The binding site on this chalcone isomerase domain-containing protein from Vibrio poses a mixed chemical problem. A greasy stretch of methionine, leucine and phenylalanine lies near acidic, basic and polar side chains, so a binder must cover the oily surface without stranding charges or hydrogen-bonding groups. Here the binder is a nanobody. All structures and binding outcomes are computer predictions, not measurements.

Target: MDMNKLMVIACLVWISSAANATQPSSNEWRGWATVGEAQLSMLFFDIYQSELLSPSGSYSVEQDVTPHPLALSITYQRDISQKQLLDATVDQWQKLGFNGTDTVLWADTLSTIFPDIEEGHNITYVTNGQQGQFFHADQASSSKLIGVIEDEAFNDAFLSIWLSPNTDYPKLRQGLIGNNR

Starting nanobody, the initial lead: EVQLQASGGGFVQPGGSLRLSCAASGYTGGIYITGWFRQAPGKEREFVSAILAIYTGDTYYADSVKGRFTISRDNSKNTVYLQMNSLRAEDTATYYCAPRYGPDGSSDLDDFAYWGQGTQVTVSS

Modelled complex:
């Protein structure tokens, strides 16, 4: 059970939305161009639809697998608890070989950000390569900021779950990066 | 590499019950779905039931077994069960369980791999 360890809550208990009606255009990613789209399904189980966005709609691995700036938008097709989201994320980080101490700290941070997700809800992660922002939408209207990530290593590690050449999701990756043949 | 081993088969009269077990050995963290299949002599292997090992644990059943069979999972024992009630002669087959790794690679049954030995279920009066 080492992956589920409670962590030091030295961080903020409430990185909850500072978002309000006056929030600036932090949702600029909604106007970005689509790089690619992909459906995650497992046999008879539809899990989520995903979309990768960038300002130009282009993606290149020449610099790294998580080039600046990117948005990954996921619309879930079933209810997912916060715990299930965290467990899946940590499992994927471990498979990609990220350091266990880092992944514990990152999971602790996410535990203050992720909600339980209901079918039809959206989670979007936007990053400029140094900082990241999580958005949540429970309706088709505008997304609400639910967390900010100041850790550059987290930004790369999180997107690597989908974008690494070694991802567990190779077909999903091909769709997301626009290489759907 | 994980191995899934099915056990718990036997002889049973029509209307009877059996519970099959699918025990995992090795690393199981990459298994997204565990499926039950069966094969009668001279027939192709057919899908019976599946359970989503990640996320919510949703279940799915072939029409021929809905309402009679129940798939379940005990994560503490890395074991998936198939409870088979109201058994009929046509349920006679060798039953196999198999994992499906990752979400990618297929939309069909061909992505189940690492078939272990099956367990025989015989329903006869």

Residues are numbered sequentially along each chain, not by an antibody scheme.

## Mutant 1

G29Y+A50F+I54M is predicted to bind worse than the starting design. In the lead, G29 in CDR1 grazes target D91 and K95, while in CDR2, A50 grazes target L43 and F45 and I54 rests against target M42. The mutant has no reliable pose. The new aromatic rings may crowd the interface, but no single mutation can be blamed.

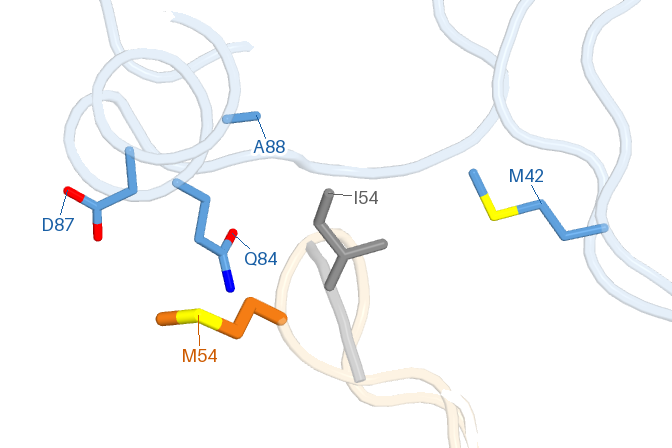
I54M near target M42, Q84, D87 and A88, with the old side chain gray, the new one orange and target residues blue. The close-ups each come from a single predicted structure, whose polar contacts are dashed; a bond that most other predictions lack is treated as absent in the text.

## Mutant 2

With L52N, predicted affinity decreases. This CDR2 leucine lies against target M42 and F45, and the asparagine version cannot be placed with confidence. A polar amide is probably a poor partner for these nonpolar side chains.

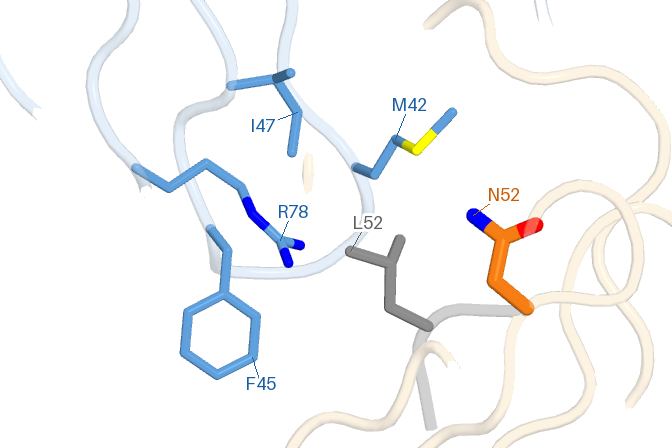
L52N with target M42, F45, I47 and R78.

## Mutant 3

D104G increases predicted affinity and becomes the current lead. The CDR3 aspartate touched target P170 and K171 and hydrogen-bonded to the K171 backbone, whereas glycine makes no lasting contact. Binder P103 gains target D168, and binder I54 leaves M42. These changes do not clearly explain the gain.

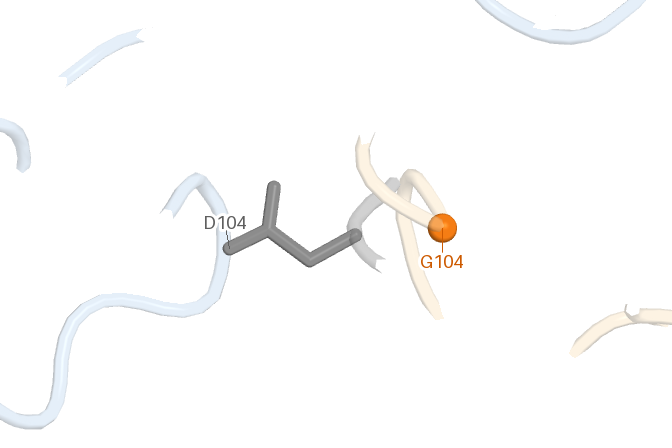
D104G, with no target residue close enough to be drawn.

## Mutant 4

L52W+G57L+S107V is predicted to bind far worse. It replaces the leucine on target M42 and F45, a CDR2 glycine with no stable contact, and a CDR3 serine that brushes target L43. No dependable pose emerges. Tryptophan may be too bulky at 52, though either other mutation could be responsible.

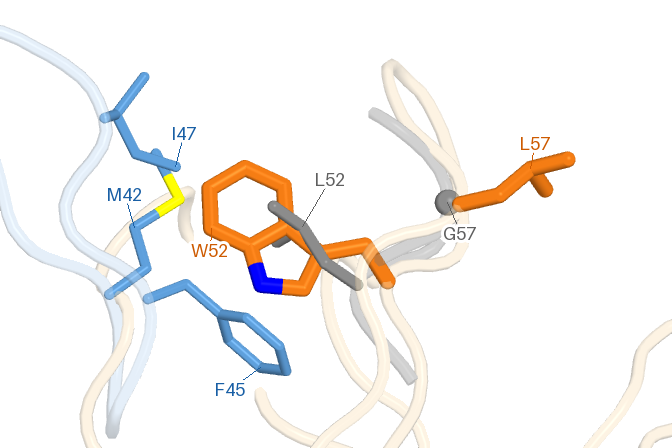
L52W and G57L with target M42, F45 and I47.

## Mutant 5

P103L lowers predicted affinity. The CDR3 proline nestles against target M42, D168 and Y169, and with leucine the pose becomes uncertain. Proline's rigidity may help hold this version of the loop, which has a flexible glycine at 104.

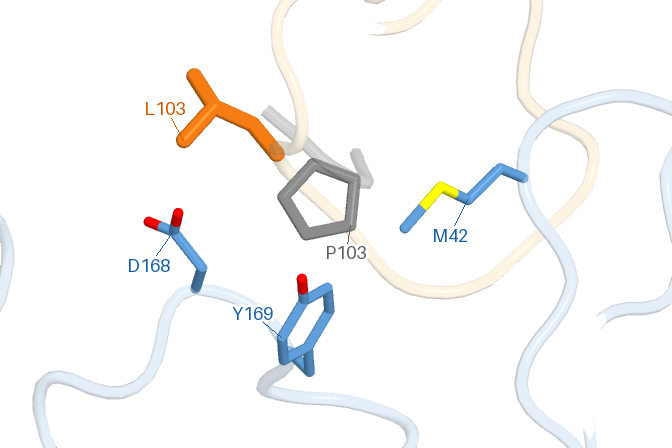
P103L beside target M42, D168 and Y169.

## Mutant 6

T34I+R100Y+G104D is predicted to bind better and takes over as lead. In CDR3, Y100 packs against target L43, which arginine only skimmed. The restored D104 touches target Y169 and K171 and hydrogen-bonds to the backbone of K171 and L172. Position 34 in CDR1 makes no steady contact either way.

Elsewhere, binder L52 reaches target I47 and CDR1 gains hydrogen bonds, while P103 loses M42 and D168. Since removing D104 helped earlier, its value may depend on its neighbours, or the other mutations may supply the gain.

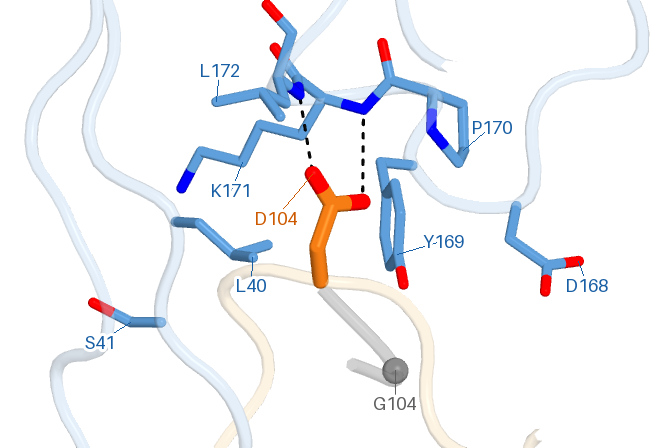
G104D with target L40, S41 and D168 through L172.

## Mutant 7

Predicted affinity increases with G30R+G102N+P103L+S107P, and all four are kept. In CDR1, G30 offered a backbone hydrogen bond to target D91. R30 lies along D87 and D91 and forms a salt bridge with D87, despite the like charge of target K83 nearby. In CDR3, L103 covers target M42, D168 and Y169, where proline had lost its hold, and P107 settles on L43. N102 has no steady partner.

Binder Y32 loses its hydrogen bond to target Q92, and binder G105 and S106 lose their backbone pairing with the target. P103L was unfavorable alone in an earlier lead, so context may matter.

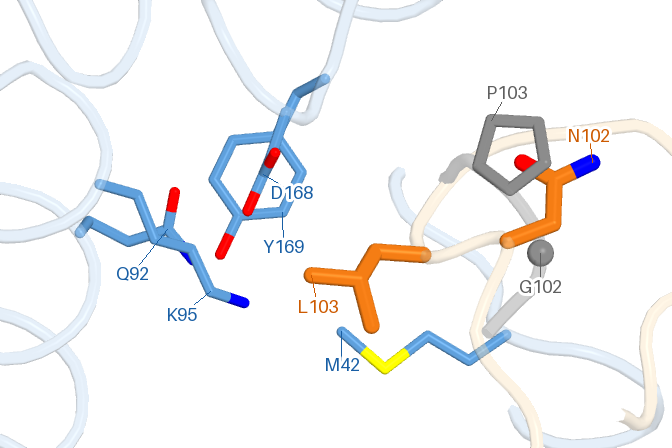
P103L and G102N with target M42, Q92, K95, D168 and Y169.

## Mutant 8

I33V leaves predicted affinity about the same, and the lead stands. The CDR1 isoleucine spans target M42, L43 and F45, while the shorter valine keeps only F45. Binder L103 also loses M42. The extra reach seems dispensable.

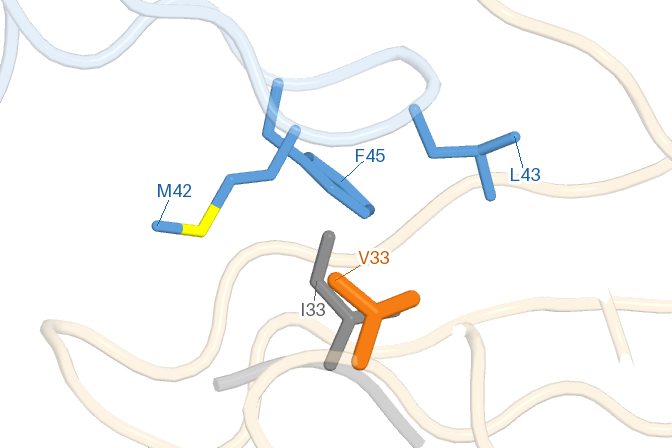
I33V with target M42, L43 and F45.

## Mutant 9

I33V+I54L+G57D+S106G is predicted to bind better, giving a new lead. V33 again keeps only target F45. L54 leans on target R78 in place of a backbone hydrogen bond to Q84, and D57 makes no stable contact. S106 only grazed target K171, but G106 pairs backbone to backbone with L43, as binder G105 does with S41. Binder Y100 also gains M42, though P107 leaves L43.

Glycine may let CDR3 fit the target's strand edge more closely, but its contribution is not isolated.

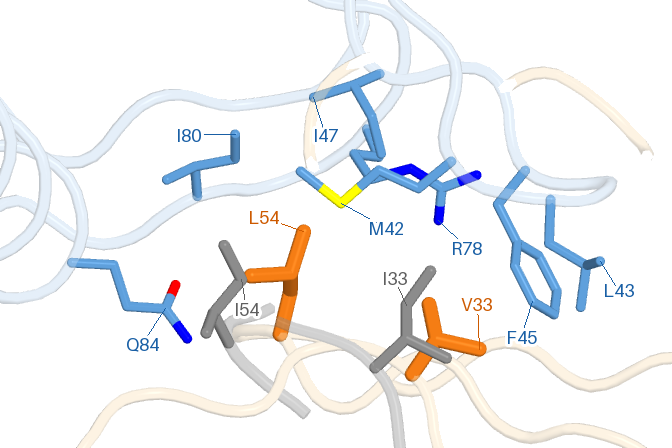
I33V and I54L with target M42, L43, F45, I47, R78, I80 and Q84.

## Mutant 10

Predicted binding is essentially unchanged by T59S, which is not kept. Both side chains at this CDR2 position merely brush target F45, so the methyl group seems to matter little, even though binder D58 gains packing against target R78.

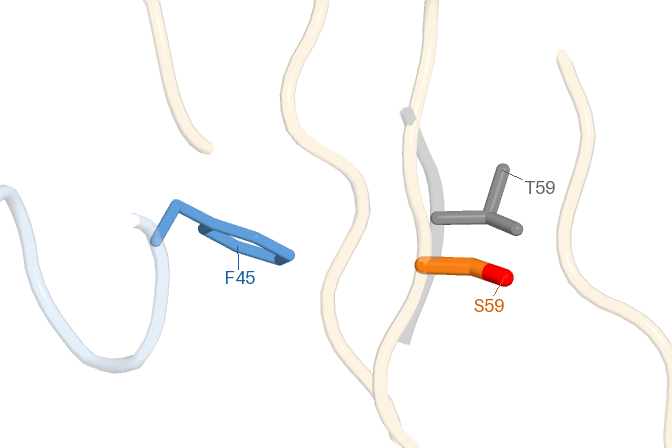
T59S next to target F45.

## Mutant 11

L54F raises predicted affinity and becomes the lead. Leucine lay against target R78, whereas phenylalanine rests on helix residues Q84 and D87, with a backbone hydrogen bond to Q84. Binder Y55 trades target D79 and S81 for I47 and Q84, and binder T56 hydrogen-bonds to R78. The broad ring probably covers the carbon portions of the helix's polar side chains and helps seat CDR2.

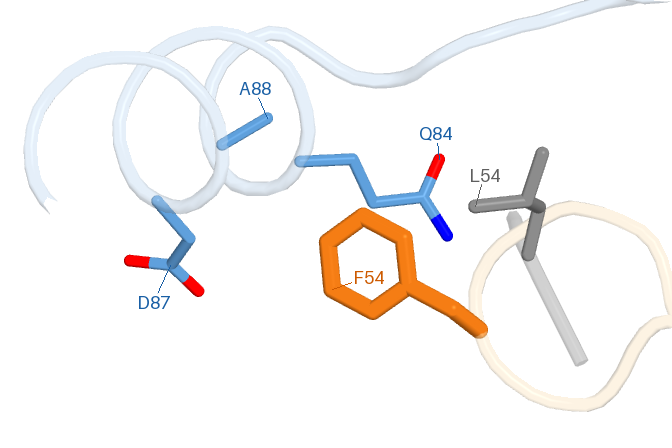
L54F with target Q84, D87 and A88.

## Mutant 12

For F54R+D58Y+L103Y, predicted affinity decreases sharply. R54 only skims the helix that phenylalanine covered. Y58 in CDR2 keeps target F45 and touches R78, but cannot form aspartate's salt bridge. Y103 retains D168 and Y169 but loses M42, and binder R30 abandons D87 and D91 for D168. Any of these losses could contribute.

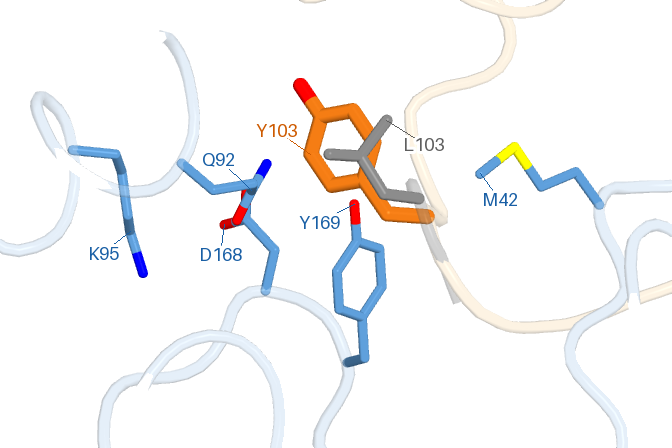
L103Y with target M42, Q92, K95, D168 and Y169.

## Mutant 13

T56S+Y100R+P107T is predicted to bind worse. S56 preserves the hydrogen bond to target R78 but loses D79, R100 keeps L43 but loses M42, and T107 touches F44 as proline did. Binder G105 also loses its backbone bond to target S41. Putting a charge back beside the greasy stretch is one plausible cost.

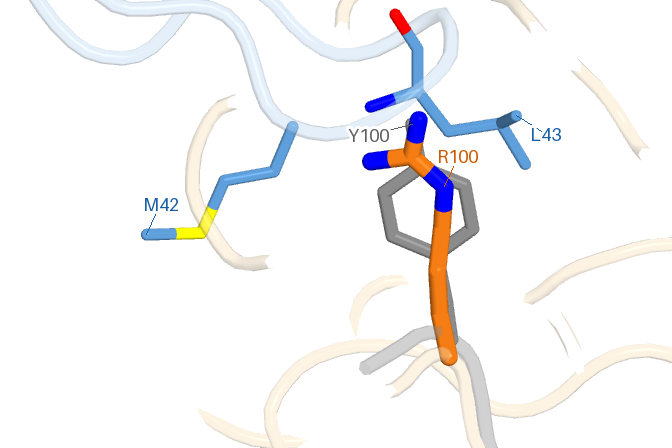
Y100R with target M42 and L43.

## Mutant 14

L52G+D104L+G105L+G106Y brings a large drop in predicted affinity. G52 scarcely reaches target F45, where leucine covered F45, I47 and R78. L104 loses all of aspartate's contacts, including its bonds to the K171 and L172 backbone. L105 gives up glycine's backbone pairing with S41 and L43, and Y106 finds no steady partner. Bulky side chains probably distort this part of CDR3, though the loss at 52 may matter as much.

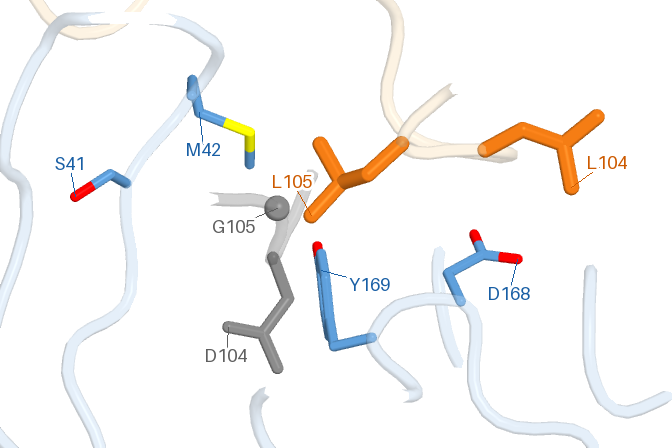
D104L and G105L with target S41, M42, D168 and Y169.

## Mutant 15

Y32V is predicted to bind far worse. Valine at this CDR1 position still touches target M42, as tyrosine did, yet binder Y55 loses its packing on Q84 and T56 its hydrogen bond to R78. The direct contact does not explain the drop, so the ring may help position CDR2.

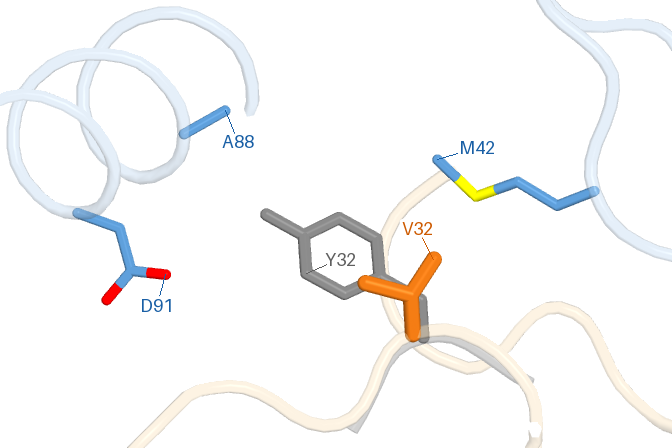
Y32V with target M42, A88 and D91.

## What this target wants

The best design is mutant 11, which has a confidently modelled interface and is predicted to bind far better than the start.

Its sequence: EVQLQASGGGFVQPGGSLRLSCAASGYTGRIYVIGWFRQAPGKEREFVSAILAFYTDDTYYADSVKGRFTISRDNSKNTVYLQMNSLRAEDTATYYCAPYYNLDGGPDLDDFAYWGQGTQVTVSS

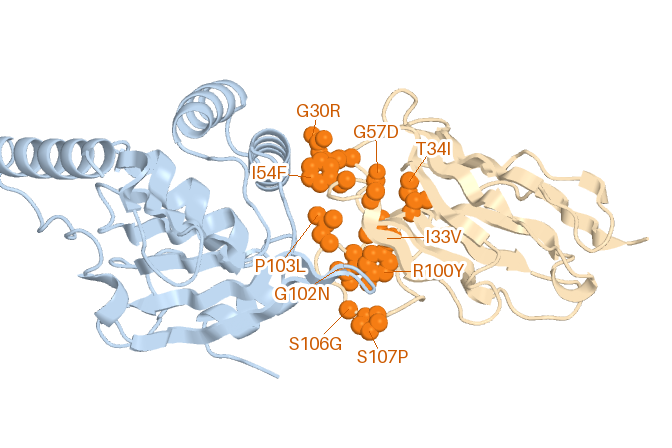
The whole complex, with the target pale blue, the nanobody pale orange and side chains that differ from the start as orange spheres.

The predictions favor nonpolar and aromatic cover for the target's M42 to F45 stretch. Binder Y32, Y100 and L103 meet M42, Y100 and F112 meet L43, and V33, L52, P107, L109 and framework F47 and Y60 cover F44 and F45. Single mutations most clearly support tyrosine at 32, leucine at 52 and phenylalanine at 54, which lies beside Y55 on the target helix.

Around this core, the favored design pairs binder R30 with target D87 and D91, and binder T56 and D58 with R78. D104 and G105 hydrogen-bond to the target backbone, next to a small G106. Support for these choices comes mainly from combined mutations, and the preferences at 103 and 104 appear to depend on context.

The predictions argue against shrinking Y32 or making 52 polar and, less certainly, against arginine at 54 or 100, losing the charge at 58, or adding bulk at 104 to 106.